# Fitting a Two-Helix Minibinder to the Surface of BetI

A protein surface that mixes apolar and charged side chains poses a double problem: a binder must cover the hydrophobic patches closely while leaving each nearby charge either a partner or access to water. The site considered here, on the transcriptional regulator BetI from Tsukamurella paurometabola, was of this kind, with helices presenting leucine, valine and alanine alongside lysine and arginine. All structures and binding effects described here were computed, and none was measured.

Target sequence: MRSVAAEAGVSLRLVQYYFTSKQQLLVGALRRLEEQSNERWRARLTRIGADPTPWQVLTAFIEEALPTDPPSRNFYRVSSAFSGLASTDPALAAEPLAGGVGRLRAAVAAAFDDASRAGELAAGADPGLEADTLVALCNGLSTSVIIGHHTPERAVEIASYHLDRLFRKR

Starting minibinder of 63 residues: MLTEKKRDKIIKLLVESLQNFGDKYDEENEDDPGENDEELIEKLEDFIDEAIDKAIKKVLAED

In silico complex, binder last:
Amino acid sequence: MRSVAAEAGVSLRLVQYYFTSKQQLLVGALRRLEEQSNERWRARLTRIGADPTPWQVLTAFIEEALPTDPPSRNFYRVSSAFSGLASTDPALAAEPLAGGVGRLRAAVAAAFDDASRAGELAAGADPGLEADTLVALCNGLSTSVIIGHHTPERAVEIASYHLDRLFRKR
Amino acid sequence: MLTEKKRDKIIKLLVESLQNFGDKYDEENEDDPGENDEELIEKLEDFIDEAIDKAIKKVLAED
């Protein structure tokens, strides 16, 4: 095990230091970008007021999850490139990655649960399945925007159309 | 030798570099929709590796 490093004339400590540092820096950068995305989502909610409705929370999620402005576009581009690098580099693939919109899934599910308890969801809507559906829809729409198949405005229109149908009309 | 302080500074520089890459791409393609999107991802994958090395070199040179 350690004989490979000794045969090459390179200390095991030097190899471990370089490899770990570069890998940790990339993961750290992705986590910082994710933290900035979470901060933007919270800022959107703060501008709404002290007690946003479930509909407002989910609308703010759509606006942050889709690459609609330079920060959200940059976040999705870097996340996509990381996924490509991880697919061909086992060391990167082995690192746990706090996942983009996946971390927001719990908050999305909580908002759907709140809407359900308030009687605001359409009959037959399952809050857990609807949370999974919205996250998956936003992930797919984000890819479509980044590769030029949809405008950001069209992606928001599609996600909003879907969300509006889930809520009871008055 | 990477202390916690140096690692944090490298991470901040790396994040800035990645954001600038995206901003520059948007500026250069503002009037030309429908680009080669597979090439964009490949370019960014290559840029990430270079940006990490550049950020490391910059922080270590400040010693």
């Amino acid at each position: 095990m350690r004989s490979v490093a000794a045969e090459a004339g390179v200390s095991l400590r030097l190899v471990q230091y370089y490899f770990t540092s570069k890998q940790q820096l990339l993961v750290g950068a992705l986590r910082r970008l994710e933290e900035q995305s979470n901060e933007r989502w919270r800022a959107r909610l703060t501008r709404i007021g002290a007690d946003p409705t479930p509909w407002q929370v989910l609308t703010a999620f759509i606006e942050e999850a889709l690459p609609t402005d330079p920060p959200s576009r940059n976040f999705y581009r870097v996340s996509s490139a990381f996924s490509g690098l991880a697919s061909t580099d086992p060391a990167l693939a082995a690192e746990p990655l706090a996942g983009g919109v996946g971390r927001l899934r719990a908050a999305v599910a909580a908002a759907f649960d709140d809407a359900s308890r308030a009687g605001e969801l359409a009959a037959g809507a399952d809050p857990g399945l609807e949370a999974d559906t919205l996250v998956a829809l936003c992930n797919g729409l984000s890819t479509s925007v980044i590769i030029g198949h949809h405008t950001p405005e069209r992606a928001v229109e599609i996600a909003s159309y879907h969300l509006d149908r889930l809520f009871r009309k008055r | 030798m990477l202390t916690e302080k140096k690692r944090d500074k490298i991470i901040k520089l790396l994040v800035e570099s990645l954001q600038n890459f995206g901003d520059k791409y948007d500026e250069e393609n503002e009037d030309d929709p429908g680009e080669n999107d597979e090439e964009l991802i490949e370019k960014l994958e290559d840029f990430i590796d270079e940006a990490i090395d550049k950020a490391i070199k910059k922080v270590l040179a400040e010693d």

In the starting model, the binder's first helix ran along target Leu25, Ala29 and Leu33 toward target Asn74. Its second helix returned across target Arg77, Ala81 and Leu85 to target Lys22. Each trial introduced mutations into the template, meaning the best design up to that point, and was compared with it. Numbered residues belong to the binder unless identified as the target's.

## The amino terminus and the second helix

Trial 1, p.Met1His/p.Glu45Gln, scored level with the template and was not retained. In the amino-terminal loop, Met1 had only grazed target Tyr17, whereas histidine lay against it and formed a hydrogen bond. In the second helix, Gln45 kept the glutamate's contacts with target Ala81 and Leu85, lost target Gly84, and hydrogen-bonded to the backbone of target Ala81. An amide can donate such a bond where a carboxylate cannot, but the new bonds may have merely replaced bonds to water.

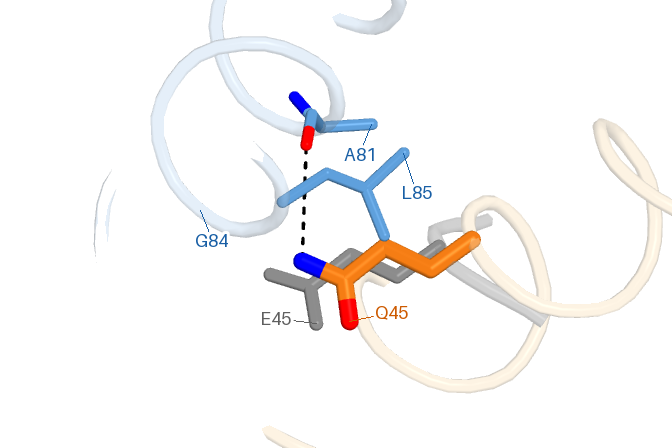
The p.Glu45Gln site, with the old side chain in gray, the new one in orange, and target Ala81, Gly84 and Leu85 in blue. Throughout, dashed lines are the polar contacts of just the one model drawn; the discussion ignores those that don't recur across predictions.

In trial 2, the predicted effect of p.Leu2Ile/p.Leu40Glu/p.Glu45Ala was strongly negative. The variant could not be placed reliably on the target. Previously, Leu2 had brushed target Tyr17 and Leu25, Leu40 had brushed target Arg77, and Glu45 had covered the patch around target Ala81. Alanine would cover less of that patch, although no mutation could be blamed individually.

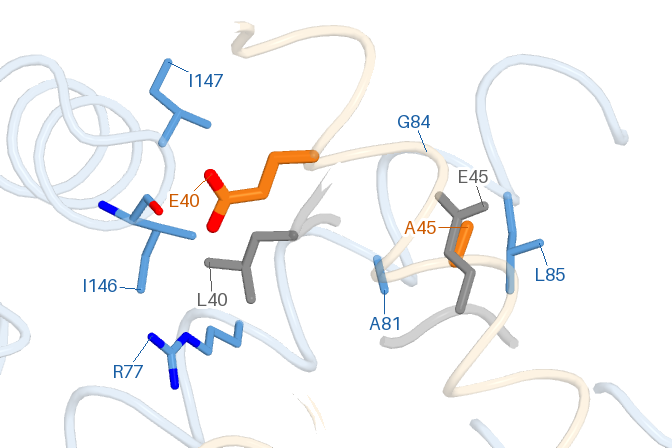
The p.Leu40Glu/p.Glu45Ala sites with target Arg77, Ala81, Gly84, Leu85, Ile146 and Ile147.

Trial 3 combined p.Asp37Thr/p.Ile41Thr/p.Ile52Leu and was computed to be about neutral, leaving the template unchanged. Along the second helix, Thr37 added target Ile147 to an existing contact with target Ile146, and Leu52 reached beyond target Lys22 to target Leu25 and Leu26. The smaller Thr41, however, let go of target Ser80 and Ala81, and a backbone hydrogen bond between Gln19 and target Asn74 disappeared. Gains and losses plausibly canceled.

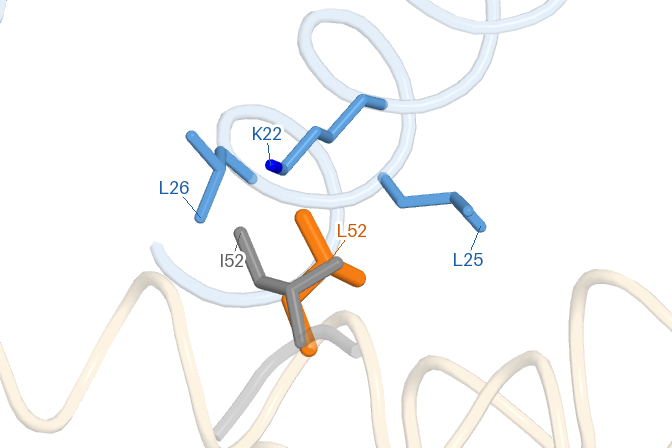
The p.Ile52Leu mutation beside target Lys22, Leu25 and Leu26.

## The apolar faces of the two helices

With p.Leu14Arg/p.Val15His, trial 4 scored far below the template. No dependable bound arrangement emerged. Both original first-helix residues had rested on target Ala29, with Val15 also meeting target Arg32 and Leu33. Placing a charge and a polar ring against this largely apolar stretch probably carried costs in both desolvation and fit.

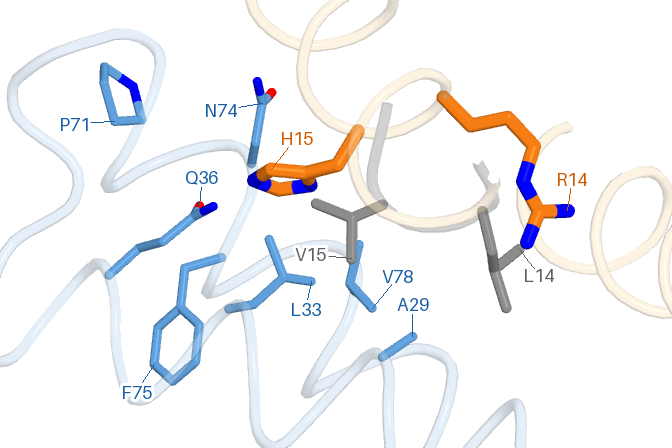
The p.Leu14Arg/p.Val15His variant laid onto the template's pose, with target residues including Ala29, Leu33, Gln36 and Val78.

The p.Leu2Gln/p.Ile41Leu/p.Ile52Val variant of trial 5 greatly underperformed in silico. Gln2 lost the leucine's faint contacts, Leu41 moved from target Ser80 and Ala81 to target Arg77 and Ile146, and Val52 stayed on target Lys22. Elsewhere, Glu45 left target Gly84, Asp53 met target Val4, and Lys57 formed a salt bridge with target Glu7. These scattered changes suggested that the binder had shifted, and showed that new contacts need not improve a design.

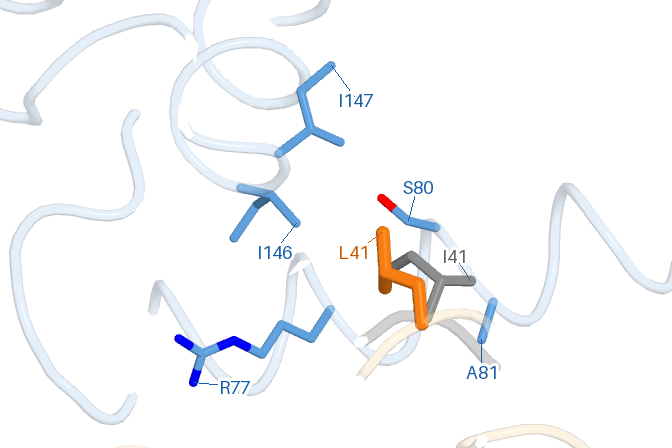
The p.Ile41Leu mutation among target Arg77, Ser80, Ala81, Ile146 and Ile147.

Trial 6 introduced p.Leu2Tyr/p.Leu40Phe/p.Ile56Tyr, a set expected to reduce affinity sharply. The resulting complex was too uncertain to interpret. In the template, Ile56, late in the second helix, had lain against target Leu25, while both leucines made only marginal contact. The aromatic rings may have crowded the interface or disturbed the binder's own fold.

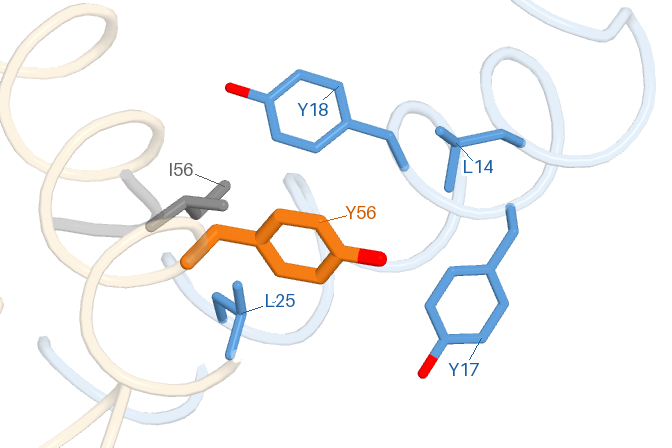
The p.Ile56Tyr mutation with the target's Leu14, Tyr17, Tyr18 and Leu25.

Trial 7 introduced p.Gly22Leu/p.Glu45Gln/p.Ile48Met, scored above the template, and replaced it. In the first helix, Gly22 had offered a backbone hydrogen bond to target Arg77; leucine instead laid a side chain against target Asn74 and Arg77, and is also the better helix former. In the second helix, the flexible Met48 kept target Leu26 and exchanged target Leu85 for target Val78 and Ala81. Gln45 again bonded to the backbone of target Ala81. Meanwhile, Leu18 loosened from target Val78 and Gln19 lost its backbone hydrogen bond with target Asn74. Because Gln45 had brought no evident gain in trial 1, Leu22 and Met48 were the likelier contributors, though neither was tested alone.

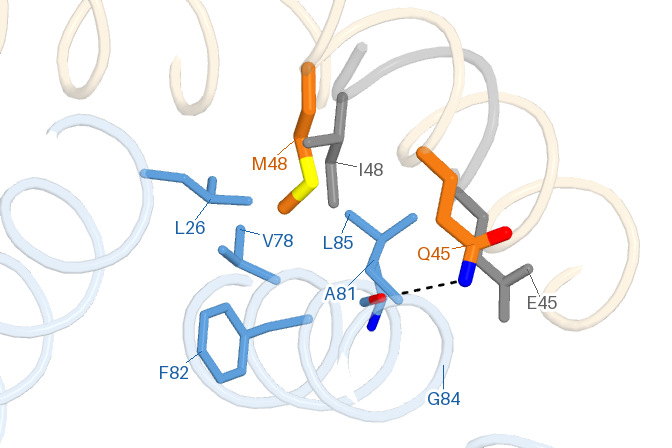
The p.Glu45Gln/p.Ile48Met sites with target Leu26, Val78, Ala81, Phe82, Gly84 and Leu85.

In trial 8, p.Leu14Tyr/p.Val15Ala/p.Asp53His was computed to be highly unfavorable. Tyr14 extended from target Ala29 to target Leu25 and Leu26, but Ala15 no longer reached target Arg32 or Leu33. In the second helix, Asp53 had formed a salt bridge with target Lys22 and a hydrogen bond with target Tyr18; histidine lost both and merely skimmed target Glu7. Leu18 regained target Val78, which Met48 left for target Leu85. The lost charge pair and the reduced packing at position 15 were plausible causes, as was the tyrosine's bulk.

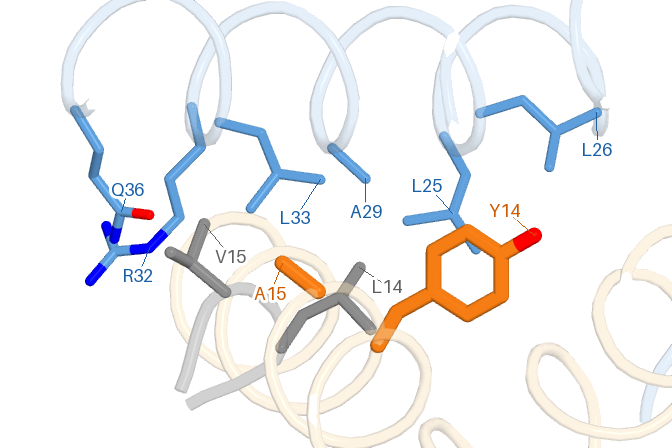
The p.Leu14Tyr/p.Val15Ala sites facing target Leu25, Leu26, Ala29, Arg32, Leu33 and Gln36.

## The surface around target Arg77 and Val78

For trial 9, p.Arg7Pro/p.Tyr25His/p.Ile41Lys, the predicted effect was negative. Pro7 traded the arginine's hydrogen bond to target Gln24 for contact with target Tyr18 and Phe19, while His25, like the tyrosine, scarcely reached target Arg77. Lys41 kept target Ala81 but lost target Arg77 and Ser80. Asp37 lost its salt bridge to target Arg77, although it gained target Ile147 and Leu18 regained target Val78. Proline may have strained the first helix, and lysine may have repelled the target's arginine.

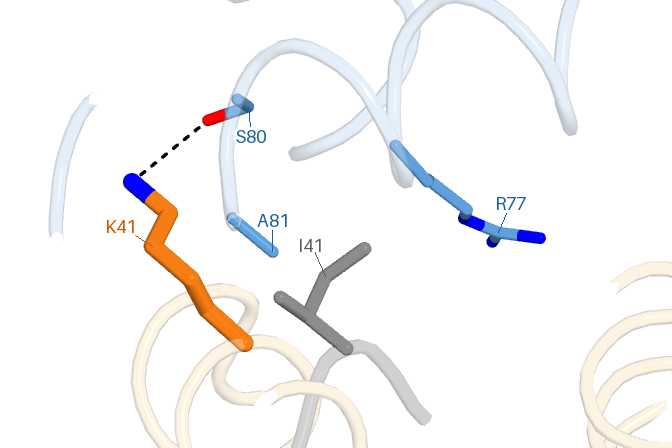
The p.Ile41Lys mutation near target Arg77, Ser80 and Ala81.

Trial 10, p.Arg7Met/p.Ile41Asp/p.Leu44Tyr, underperformed the template in silico by a wide margin. No trustworthy pose was obtained. Ile41 and Leu44 had together covered target Arg77, Val78, Ser80 and Ala81 from the second helix. Aspartate is costly to bury and tyrosine may have been too large there, while methionine was unlikely to reproduce the bond from Arg7 to target Gln24.

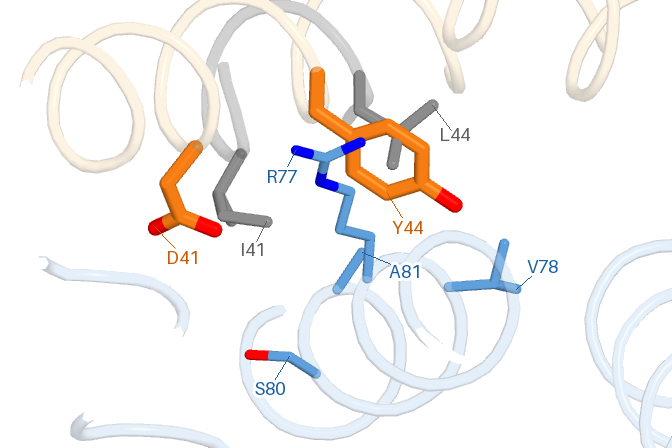
The p.Ile41Asp/p.Leu44Tyr sites with target Arg77, Val78, Ser80 and Ala81.

Trial 11, p.Leu18Phe/p.Asp37Glu, outperformed the template in silico and was carried forward. Leu18, in the first helix, had hardly reached target Val78, whereas phenylalanine settled against both target Val78 and Leu26. Nearby, Leu14 gained target Leu25. Glu37 preserved the aspartate's salt bridge to target Arg77 and its contact with target Ile146. Better filling of an apolar space by the ring was the more apparent explanation, but a contribution from the longer acid could not be excluded.

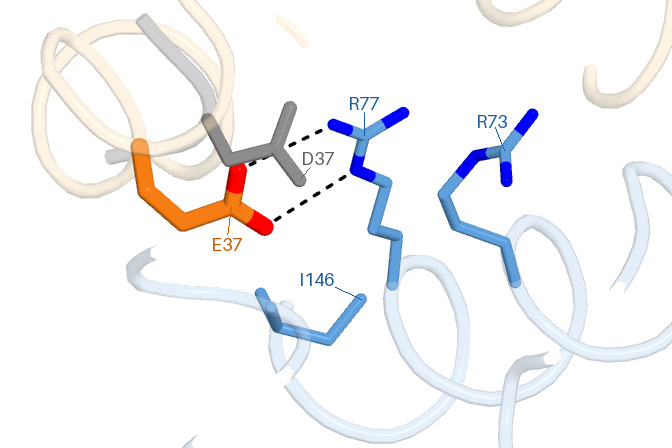
The p.Asp37Glu mutation with target Arg73, Arg77 and Ile146.

The p.Ile11Ser/p.Gln19Phe pair of trial 12 was expected to reduce affinity greatly. Its position on the target remained unresolved. In the template's first helix, Ile11 had covered target Gly28 and Gln19 had leaned on target Leu33. A glycine leaves a hollow that serine would fill poorly, and a rigid phenyl ring may not have fitted where glutamine did.

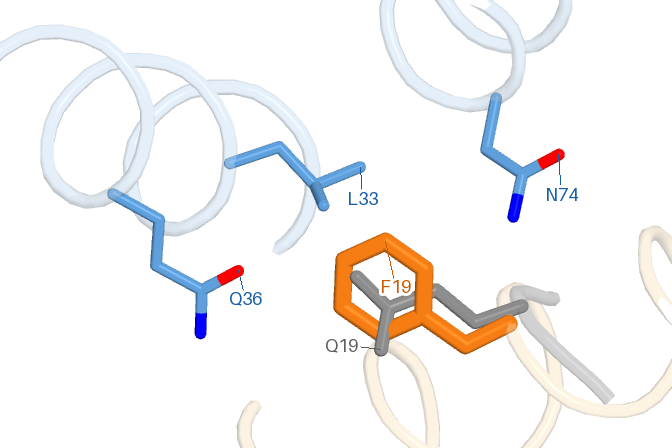
The p.Gln19Phe mutation, laid onto the template's pose, beside target Leu33, Gln36 and Asn74.

## The amino-terminal edge and the length of the second helix

In trial 13, p.Met1His/p.Lys6Gln had no appreciable predicted effect and was not adopted. Histidine again turned a glancing contact with target Tyr17 into a closer one, now with a backbone hydrogen bond. Position 6, in the first helix, had no lasting target contact with either side chain. As in trial 1, extra contact at the terminus appeared to count for little.

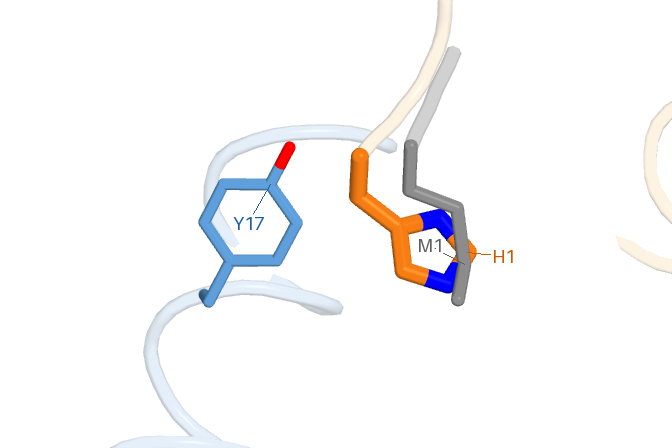
The p.Met1His mutation next to target Tyr17.

Trial 14 carried p.Glu37Trp/p.Leu44Glu and scored far below the template. The binder found no convincing placement. Tryptophan removed the charge that had paired with target Arg77, while glutamate put a carboxylate where Leu44 had lain against target Arg77, Val78 and Ala81. The result suggested that the acidic and apolar positions were not interchangeable, even though both adjoined the same arginine.

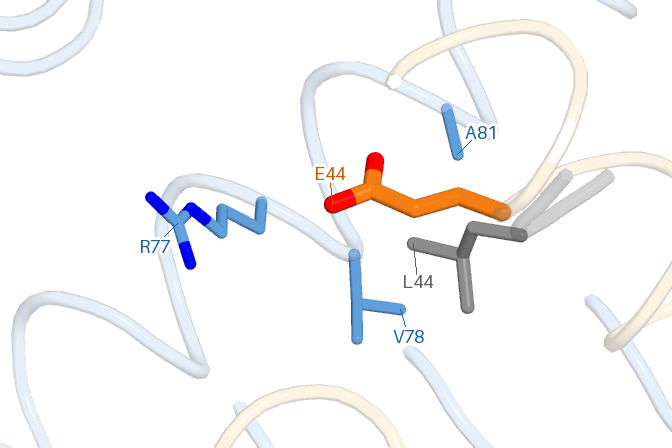
The p.Leu44Glu mutation with target Arg77, Val78 and Ala81.

The p.Asp8Glu/p.Ile52Val combination of trial 15 was computed to be essentially neutral, so the template stood. Neither acid at position 8 of the first helix engaged the target consistently. Val52 kept target Lys22 and added target Leu26, while Met48 gained target Phe82. This tolerance of valine hinted that the loss in trial 5 had arisen at position 2 or 41, although the template then was different.

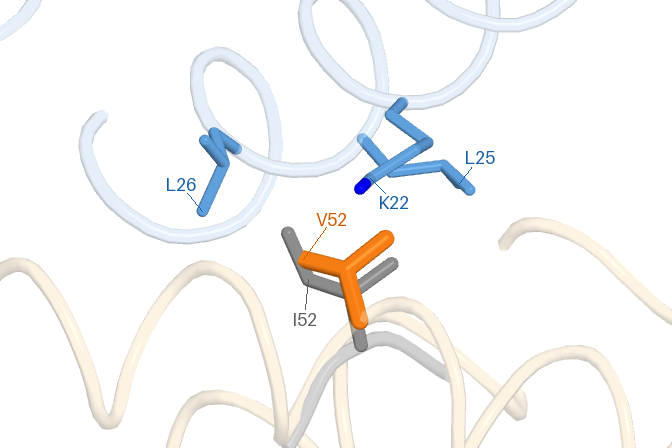
The p.Ile52Val site of trial 15 with target Lys22, Leu25 and Leu26.

With p.Met1His/p.Ile52Val, trial 16 scored about even with the template and did not displace it. Histidine this time made no stable contact in place of the methionine's light touch on target Tyr17. Val52 added target Leu25 and Leu26 to target Lys22, and Met48 again reached target Phe82. The additional contacts brought no evident benefit.

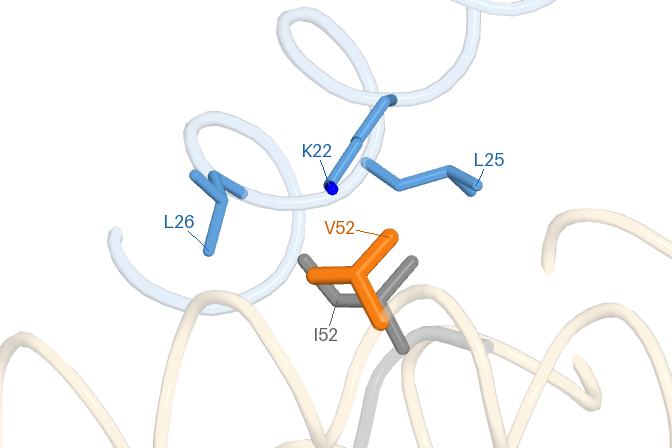
The p.Ile52Val site of trial 16 with target Lys22, Leu25 and Leu26.

In trial 17, p.Arg7Leu/p.Gln45Trp was computed to be strongly unfavorable. Arg7 lay against target Leu25 in this template, and the shorter leucine only just reached it. Trp45 met target Gly84 and Leu85 but gave up the glutamine's packing and backbone hydrogen bond at target Ala81. Either loss could have contributed, and the indole may have been too bulky for close approach.

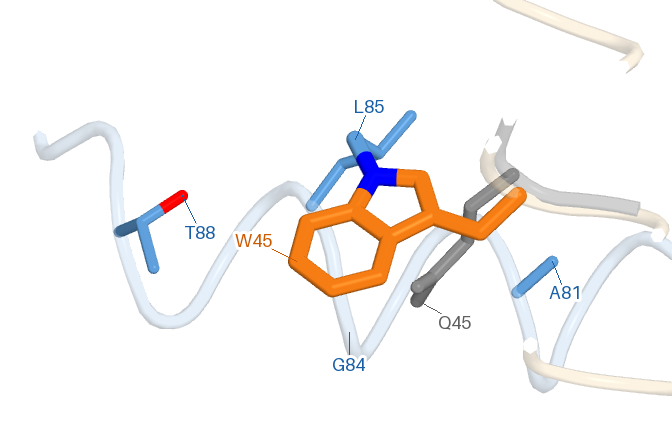
The p.Gln45Trp mutation with target Ala81, Gly84, Leu85 and Thr88.

## The interface as a whole

The best design was that of trial 11, which carried p.Leu18Phe/p.Gly22Leu/p.Asp37Glu/p.Glu45Gln/p.Ile48Met. It scored far above the starting design, and its interface was predicted with confidence.

Final sequence: MLTEKKRDKIIKLLVESFQNFLDKYDEENEDDPGENEEELIEKLQDFMDEAIDKAIKKVLAED

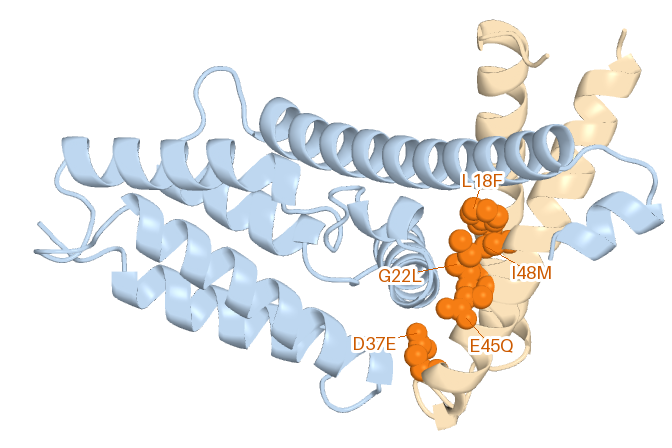
The final complex, with the target in pale blue, the binder in pale orange, and side chains differing from the start as orange spheres.

The predictions favored a continuous apolar face. On the first helix, Ile10, Ile11, Leu14 and Val15 covered the target from Leu25 to Leu33, Phe18 bridged target Leu26 and Val78, and Leu22 met target Asn74 and Arg77. On the second, Ile41, Leu44 and Met48 surrounded target Ala81, whose backbone bonded to the amide of Gln45, and Ile56 rested on target Tyr18 and Leu25. Acids flanked this face: Asp26 and Glu37 paired with target Arg77, and Asp49 and Asp53 with target Lys22.

Position 52 accepted isoleucine, leucine or valine, the mutations tried at positions 1, 6 and 8 made little difference, and threonines at 37 and 41 were tolerated alongside Leu52. The predictions disfavored variants with charge at 14, 41 or 44, smaller side chains at 11 or 15, alanine or tryptophan at 45, or no acid at 53. Every variant replacing Leu2, Arg7 or Leu40 also scored below its template, despite the modest contacts of those residues. Since mutations always came in combination, these preferences remained inferences, but together they favored filling the apolar center with closely fitting side chains while preserving the acids at its ends.